What a helical target asks of an antibody: a walk through the heavy and light chains

The target is a DUF1232 domain-containing protein from the Bacteroidota/Chlorobiota group: MGNYGRSEKDRQLTVDELTQGIAPEDEDEILDLVDRKLAERRRKHPIRTLLSDVGLLTRMVRDRTFSLAWSSRAVILGALLYFVLPTDATPDFLPVIGYLDDTVVLGIVIRRLSAEIDNYRLHLARR

The binder is an antibody Fv, and its starting heavy and light chains are: VH: QVQLQQSGAELVRPGTSVKISCKASGYTNNYYSIGWVKQRPGHGLEWIGDITLKYGNTNYNEKFKGKATLTADTSSSTAYMQLSSLTSEDSAVYFCATTRLYRSYWGQGTTLTVSS VL: DIQMTQSSSSFSVSLGDRTTITCKASEDIEYWLAWFQQKPGNAPRLLISGGDKLATGVPSRFSGSGSGKDYTLSITSLQTEDVATYYCQQLYRYPWTFGGGTKLEIK

Co-folded model of the target and the binder:
Amino acid sequence: MGNYGRSEKDRQLTVDELTQGIAPEDEDEILDLVDRKLAERRRKHPIRTLLSDVGLLTRMVRDRTFSLAWSSRAVILGALLYFVLPTDATPDFLPVIGYLDDTVVLGIVIRRLSAEIDNYRLHLARR
Amino acid sequence: QVQLQQSGAELVRPGTSVKISCKASGYTNNYYSIGWVKQRPGHGLEWIGDITLKYGNTNYNEKFKGKATLTADTSSSTAYMQLSSLTSEDSAVYFCATTRLYRSYWGQGTTLTVSS
Amino acid sequence: DIQMTQSSSSFSVSLGDRTTITCKASEDIEYWLAWFQQKPGNAPRLLISGGDKLATGVPSRFSGSGSGKDYTLSITSLQTEDVATYYCQQLYRYPWTFGGGTKLEIK
């Protein structure tokens, strides 16, 4: 139903908007907001494995031993920003896609970065 | 460095309109919003509304709908606020501001005096 | 609208002392709270964002804390330049409302 029913142009528009306006100085602030959002979710609503992708994306960006191009890093940071923003604040930062469900946006990003995610899982498995 | 520069003080008659400008510099893109804040002497701060520079989409505090109209010129990185049907209650200092994540930048303020 | 209440409109504190300014939201705002300092004739200056993140260039004697509905700005070792009015603002649900302000004076 979500991203399977969407055109490739719609998915690319989503990725394009997520990356535009993201700058390197946003990274630490976005990651701090993710930590707070996850802590708030644990306090109010116990975390389920459906949020494992947010955790994985966060670890990919934080892991300085894993090589990740800026273009991929910006997509991840944009998706994490989307995840952390309050509903009323999202249109101020992401006015075209701000009405989309978080799960739709995350699904688009996971699909776009499948190779990078596979590489990171292998990176974690090596000794 | 991000800077917001506002137009100068205004002295106007009741019933007229005024347009205040806010020019942004130091941004590398146009994916930010410029908000507007009212401060009357001895009163606190009130958020009026905001506009996204690239897309021109606006949000208004319901209290200011019909009073304030926000526009932007993306090519000059300038946001505008027009205040209509002015009364003495509109006499205030007006600030433009932008807030992104943990950062906030403010213009110097524009004093509006509505006098009969 | 989310109402932001600062319990004191003003108070006086001795130089070098510690003081706290409180802000209460009418709803849970999940750390989406900022503190501003404003001196007469100037724009507000961001001190604290996200409830507890010190803004660039702000002295470490300023700190923020709180969660849910209740937030506190702390100023240790008060200095003469800290004479100002302090405002909280929530950024959780539109419109982005401010507290009424707390004017800090030094005896």

Residues are numbered sequentially along each chain shown, so these are not standard antibody numbers.

Let's look at the site. On the target, one helical stretch carries acids D26, E29 and D32, then a more basic patch with R36, K37, R43 and K44, though E40 sits among them. Greasy I30 and L33 lie along the same stretch. Beside it are L81, L85, P86 and F93, with D88 and D92 close by.

In the starting model, the heavy chain covers the acidic end. Heavy L101 packs on target D26, E29 and I30, while heavy R103 forms salt bridges with D26 and E29. The light chain covers the basic end, where its D28, E30 and D52 pair with target bases, and light W32 packs on L33, L85 and P86.

Everything here, structures and outcomes alike, is calculated rather than measured, and only experiments could confirm it. Each trial starts from the best design so far, which I'll call the parent sequence. Try guessing each result before I give it.

Trial 1 combines three mutations: heavy T99→H, heavy R100→Y and light Y31→F. Heavy T99 has no steady target contact. Heavy R100 bonds to the backbone of target G21, pairs with D26 and packs on F93. Light Y31 packs on R36 and hydrogen-bonds to the backbone of K37. Binding to the target after these mutations is predicted, tentatively, to improve, and the triple variant becomes the parent sequence. Heavy Y100 now hydrogen-bonds to D26 and packs on D26 and L81, while light F31 packs on L33, R36, K37 and E40. Broader aromatic packing may help, but the three changes can't be separated here.

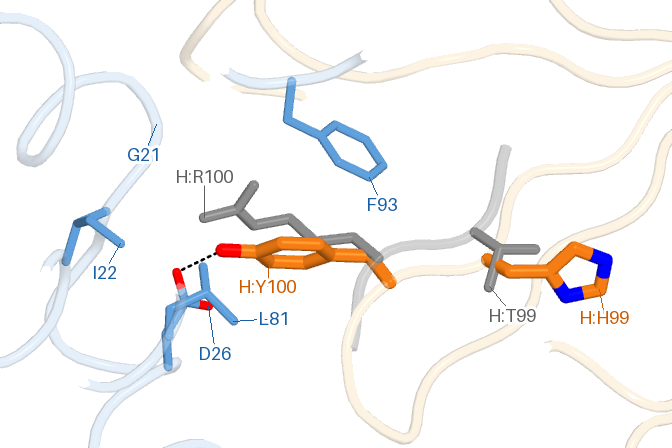
Heavy R100→Y and heavy T99→H in close-up, with the old side chains gray, the new ones orange and target residues G21, I22, D26, L81 and F93 blue. The close-ups each come from a single predicted structure, whose polar contacts are dashed; some don't hold up in repeat predictions, and the text doesn't count them.

Trial 2 brings heavy Y102→N, light G50→E and light K53→Y. Heavy Y102 packs on target E29, D32 and L33, with hydrogen bonds to E29 through its backbone and to D32 through its side chain. Light G50 makes a backbone hydrogen bond to R36, and light K53 forms a salt bridge with D32. Due to these mutations, the interaction is badly undermined in the prediction, so the parent sequence stays. The model gives no trustworthy placement, so there are no new contacts to read. Losing the aromatic ring at heavy 102 and the positive charge at light 53 probably both hurt.

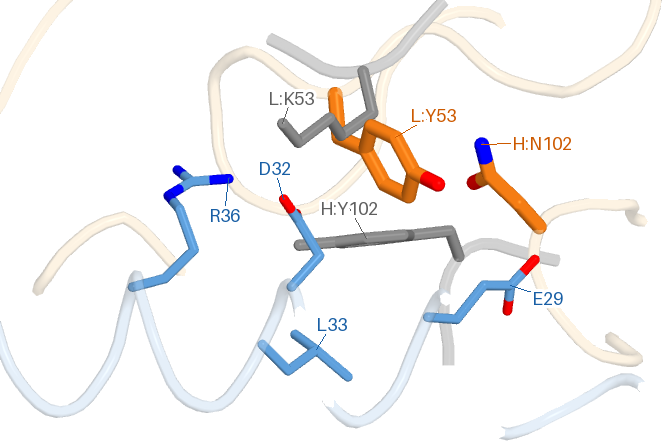
Heavy Y102→N and light K53→Y, laid onto the earlier design's pose, near target residues E29, D32, L33 and R36.

Trial 3 is a single mutation, heavy N59→R. The asparagine hydrogen-bonds to target D92. In the modelled complex, the N59→R variant is predicted to bind about as favorably as the parent sequence, which therefore stays. The arginine pairs with D92 and also bonds to the backbone of D88, but light Y94 loses its hydrogen bond to D92. Perhaps the gain and the loss roughly cancel.

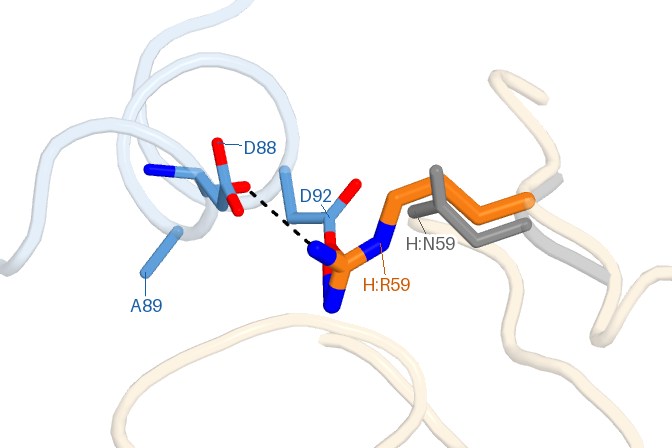
Heavy N59→R in close-up, with target residues D88, A89 and D92.

Trial 4 tries heavy N59→R again, now with heavy N30→D and heavy L53→M. Neither N30 nor L53 has a steady target contact, and N59 still bonds to D92. With all three in place, the binder plausibly binds the target better, by prediction, and this becomes the parent sequence. Heavy R59 now bonds to the backbone of D88 without the D92 salt bridge, while D30 and M53 still touch nothing steadily. Light W96 gains packing on A89. These contacts don't really explain the gain, and since N59→R alone was neutral, it can't simply take the credit.

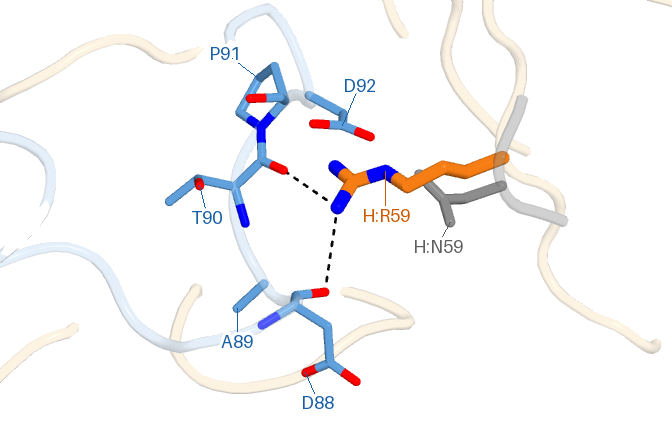
Heavy N59→R in close-up, with target residues D88, A89, T90, P91 and D92.

Trial 5 takes heavy S33→T, heavy R59→G and light D28→N. Heavy S33 has no steady contact, heavy R59 holds the backbone of target D88, and light D28 forms a salt bridge with K44. The effect of this set is predicted to be strongly unfavorable for binding, and the parent sequence stays. Again the model offers no reliable placement. A plausible reading is that glycine gives up the side chain reaching D88, while asparagine gives up the charge facing K44.

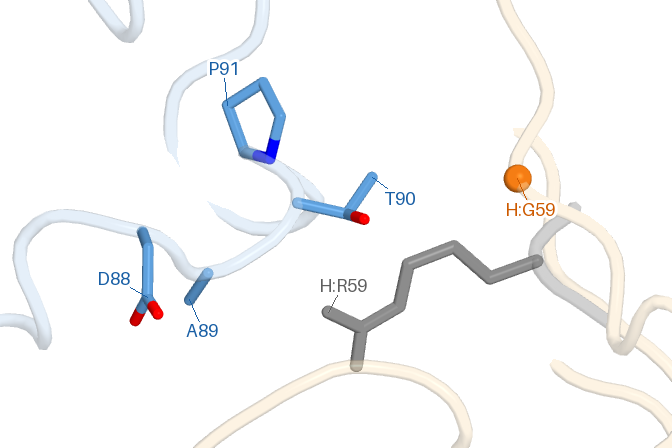
Heavy R59→G in close-up, with target residues D88, A89, T90 and P91.

Trial 6 works on the light chain: E30→L, D52→I and W96→Q. Light E30 forms salt bridges with target K37 and K44, D52 does the same with R36, and W96 packs on A89. So here's the deal with this variant: it is predicted to bind the target worse, and the parent sequence stays. L30 makes only faint contact with E40 and K44, I52 packs on R36, and Q96 bonds to the backbone of A89. The likely problem is that two acids facing a basic patch have become neutral, greasy side chains.

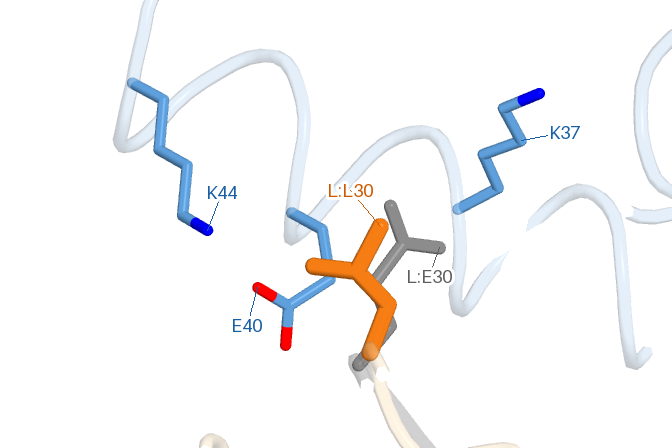
Light E30→L in close-up, with target residues K37, E40 and K44.

Trial 7 goes back to heavy Y102, this time to W, along with light L91→H and light Y92→I. Heavy Y102 still packs on E29, D32 and L33 and bonds to E29 and D32. Light L91 lies loosely against P86 and A89, and light Y92 packs on P86. Binding to the target after these mutations is predicted to fall sharply, if tentatively, and the parent sequence stays. The whole pose shifts. Heavy W102 packs widely, including on I30, L81 and F93, and bonds to D26, but the hydrogen bonds to E29 and D32 are gone. Extra aromatic surface apparently doesn't make up for them.

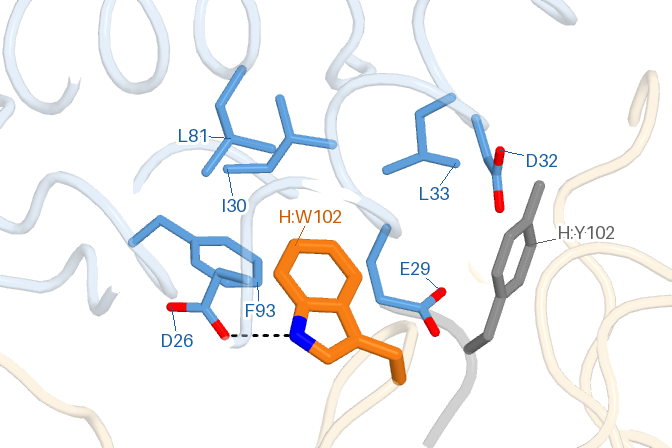
Heavy Y102→W in close-up, with target residues D26, E29, I30, D32, L33, L81 and F93.

Trial 8 has heavy Y31→N, heavy R59→N and light Y92→M. Heavy Y31 packs on target Q20 and G21, R59 bonds to the D88 backbone, and light Y92 packs on P86. Due to these mutations, the interaction is undermined in the prediction, and the parent sequence stays. Heavy N31 bonds to the backbone of Q20 and packs on Q20 and F93, heavy N59 bonds to D92, and light M92 keeps to P86. One likely cost is the loss of aromatic surface at two positions.

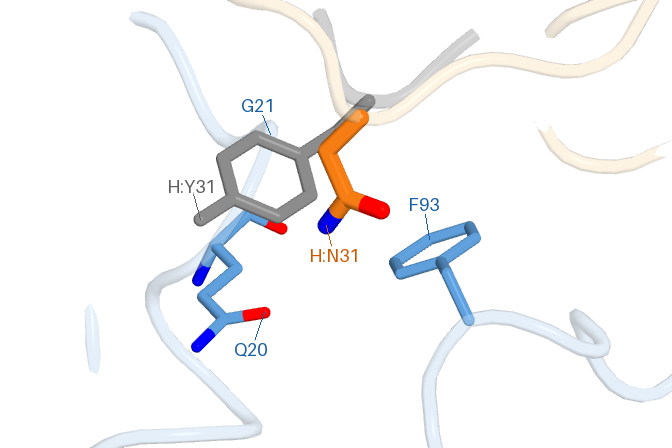
Heavy Y31→N in close-up, with target residues Q20, G21 and F93.

Trial 9 changes three heavy-chain tyrosines: Y31→W, Y100→L and Y102→T. In the parent sequence, Y31 packs on Q20 and G21, Y100 bonds to and packs on D26, and Y102 makes its usual contacts with E29, D32 and L33. In the modelled complex, this variant is predicted to bind far less favorably than the parent sequence, which stays. W31 moves to E17, Q20 and V96, L100 packs on F93, and T102 keeps only its backbone bond to E29. The side-chain hydrogen bonds to D26 and D32 are both lost, which probably matters at this acidic end.

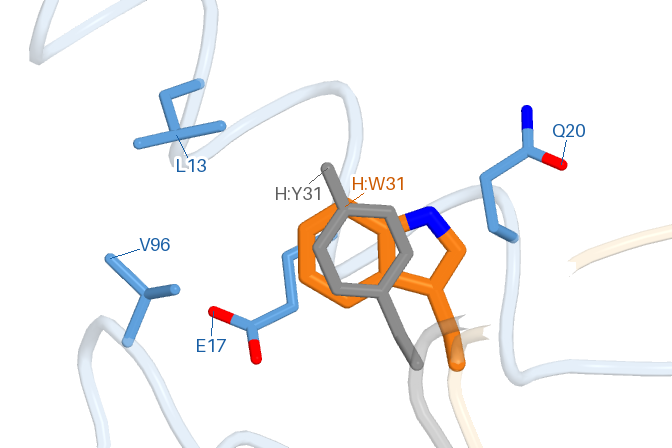
Heavy Y31→W, with the old binder laid onto the new pose, near target residues L13, E17, Q20 and V96.

Trial 10 moves to the light chain with G50→L, R93→P and Y94→G. G50 makes its backbone bond to target R36, while R93 and Y94 only brush D88. With these mutations in place, the binder plausibly binds the target much worse, by prediction, and the parent sequence stays. L50 keeps the backbone bond and adds packing on L33, P93 packs on P86 and D88, and G94 touches nothing steadily. Elsewhere, heavy R59 loses D88 and light E30 loses K44. Those distant losses may outweigh the local packing.

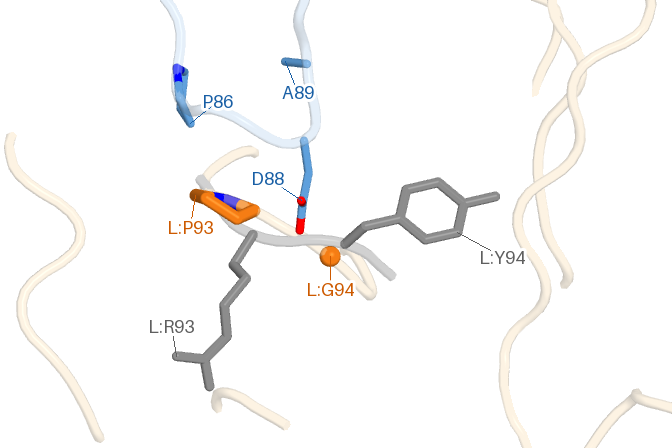
Light R93→P and light Y94→G in close-up, with target residues P86, D88 and A89.

Trial 11 is a single mutation, heavy R59→K. The arginine bonds to the backbone of target D88. The effect is predicted to be favorable for binding, and the lysine variant becomes the parent sequence. K59 makes the same bond to the D88 backbone. Nearby, light Y94 gains a backbone bond to D88 and light W96 packs on D88, while heavy T52 lets go of D92. The positive charge is kept, and the closer light-chain contacts around D88 may account for the gain.

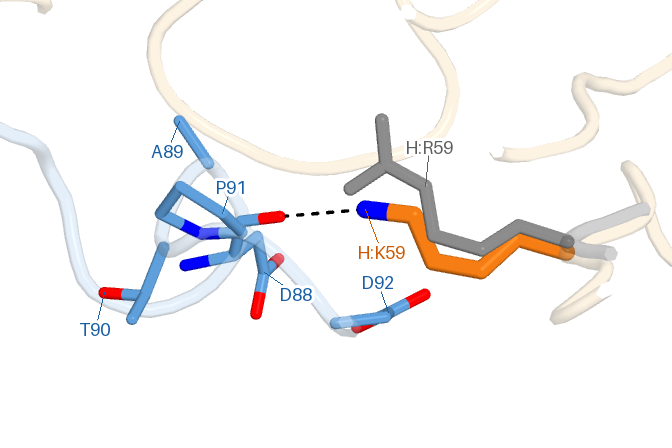
Heavy R59→K in close-up, with target residues D88, A89, T90, P91 and D92.

Trial 12 takes light G50→N, light Y92→Q and light R93→D. G50 bonds to R36 through its backbone, Y92 packs on P86, and R93 brushes D88. So here's the deal with this variant: it is predicted to bind the target far worse, and the parent sequence stays. N50 keeps the backbone bond and Q92 still packs on P86, but D93 now places a negative charge near the negative D88. That repulsion is a reasonable suspect.

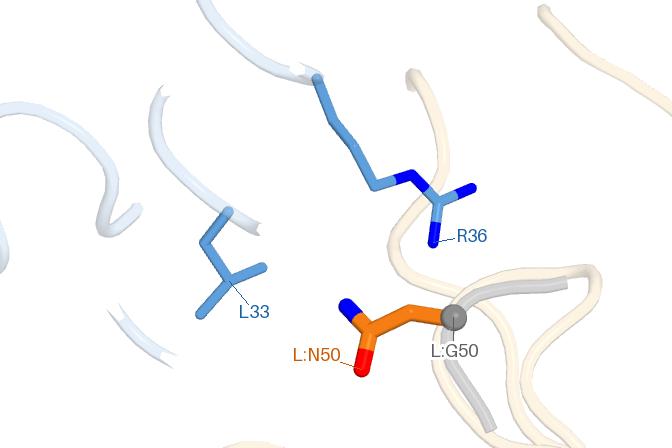
Light G50→N in close-up, with target residues L33 and R36.

Trial 13 has heavy N57→T, heavy Y100→R and light Y94→S. N57 packs on target D92, Y100 bonds to and packs on D26, and Y94 packs on D88 while bonding to it through its backbone. Binding to the target after these mutations is predicted, tentatively, to drop a great deal, and the parent sequence stays. T57 loses its contact, R100 pairs with D26 and bonds to the G21 backbone, and S94 bonds to D88 without packing. The new salt bridge evidently doesn't rescue the set, perhaps because aromatic packing is lost at two positions.

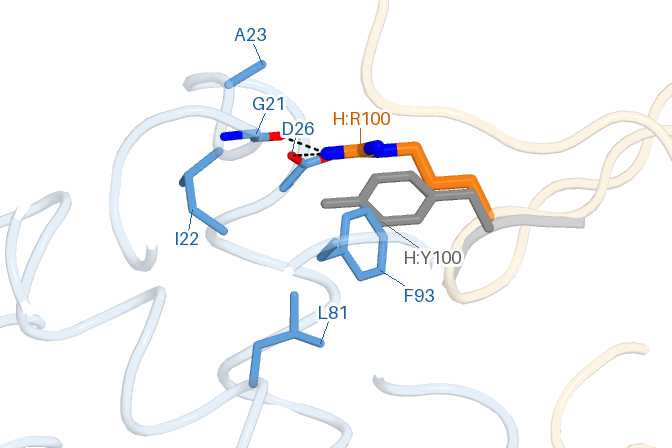
Heavy Y100→R in close-up, with target residues G21, I22, A23, D26, L81 and F93.

Trial 14 is heavy L101→V, alone. The leucine packs on target D26, E29, I30 and L33. Due to this mutation, the interaction is severely undermined in the prediction, and the parent sequence stays. The model can't place the variant reliably. Valine is greasy too, but smaller, so it probably fills this spot less well.

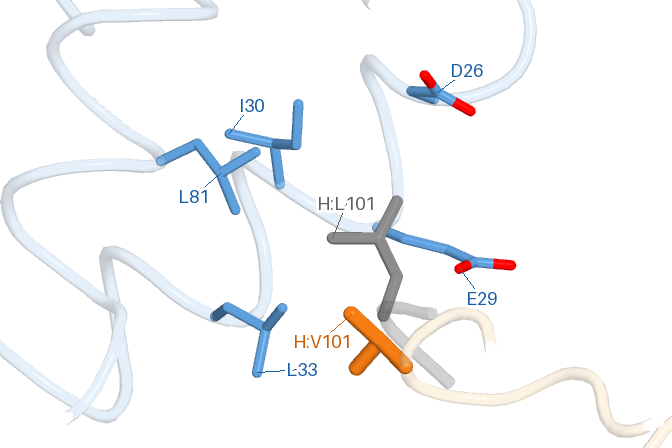
Heavy L101→V, laid onto the earlier design's pose, near target residues D26, E29, I30, L33 and L81.

Trial 15 combines heavy K59→N, heavy Y100→R and light F31→Y. K59 holds the D88 backbone, Y100 bonds to and packs on D26, and F31 packs on L33, R36, K37 and E40. In the modelled complex, this variant is predicted to bind far less favorably than the parent sequence, which stays. N59 touches nothing steadily, R100 pairs with D26 and packs on F93, and Y31 keeps only R36. Losing both the lysine's hold and much of the phenylalanine's packing probably contributes.

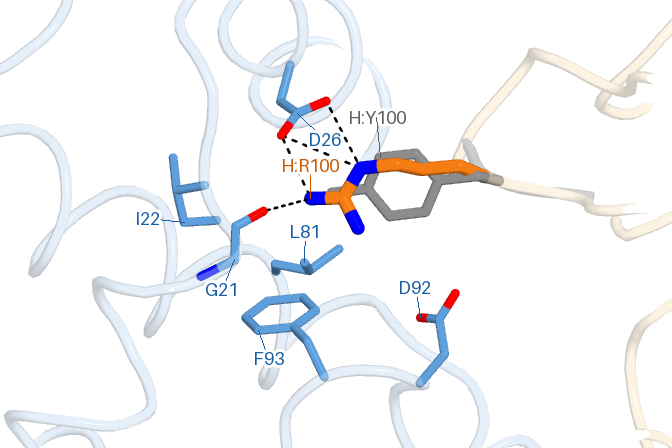
Heavy Y100→R in close-up, with target residues G21, I22, D26, L81, D92 and F93.

Trial 16 has heavy Y31→L, heavy K59→R and light R93→E. Y31 packs on target Q20, G21 and F93, K59 bonds to the D88 backbone, and R93 brushes D88. With these mutations in place, the binder plausibly binds the target much worse, by prediction, and the parent sequence stays. L31 keeps Q20 and F93 but loses G21, R59 keeps the D88 backbone, and E93 packs on D88 despite the like charge. Light Y94 loses D88 altogether. Negative charge facing negative charge is again a likely part of the cost.

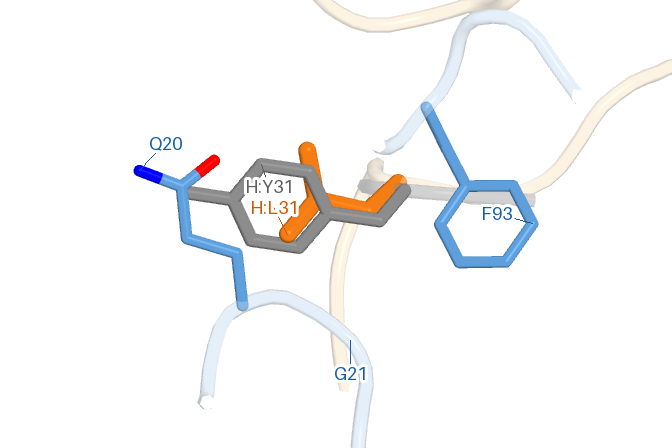
Heavy Y31→L in close-up, with target residues Q20, G21 and F93.

So the overall best is the design from trial 11, predicted to bind far better than the start. It carries heavy N30→D, L53→M, N59→K, T99→H and R100→Y, plus light Y31→F: VH: QVQLQQSGAELVRPGTSVKISCKASGYTNDYYSIGWVKQRPGHGLEWIGDITMKYGNTKYNEKFKGKATLTADTSSSTAYMQLSSLTSEDSAVYFCATHYLYRSYWGQGTTLTVSS VL: DIQMTQSSSSFSVSLGDRTTITCKASEDIEFWLAWFQQKPGNAPRLLISGGDKLATGVPSRFSGSGSGKDYTLSITSLQTEDVATYYCQQLYRYPWTFGGGTKLEIK

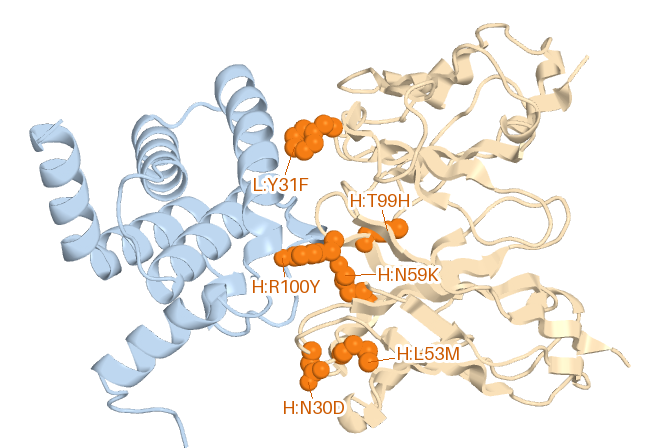
The whole final complex, with the target pale blue, the binder pale orange and the side chains that differ from the start shown as orange spheres.

What does this target want from a binder? The predictions favor a heavy chain with leucine at 101, where even valine alone costs a lot. They favor tyrosine at heavy 102, which packs on L33 and bonds to E29 and D32; asparagine, tryptophan and threonine all sit in losing sets. Heavy 100 also seems to suit tyrosine, and heavy 31 an aromatic that stays on Q20 and G21, though those changes always came in groups. At heavy 59, lysine beats arginine in a direct comparison, while arginine alone merely matches asparagine.

On the light chain, the predictions favor acids at 28, 30 and 52 facing the target's bases, lysine at 53 near D32, and phenylalanine at 31 over L33 and R36. Aromatics at 92, 94 and 96 look worth keeping around P86, D88 and A89. What to avoid, as far as grouped trials can say, is acid at light 93 beside D88, greasy replacements for the light-chain acids, and trading the heavy-chain tyrosines for a longer list of contacts.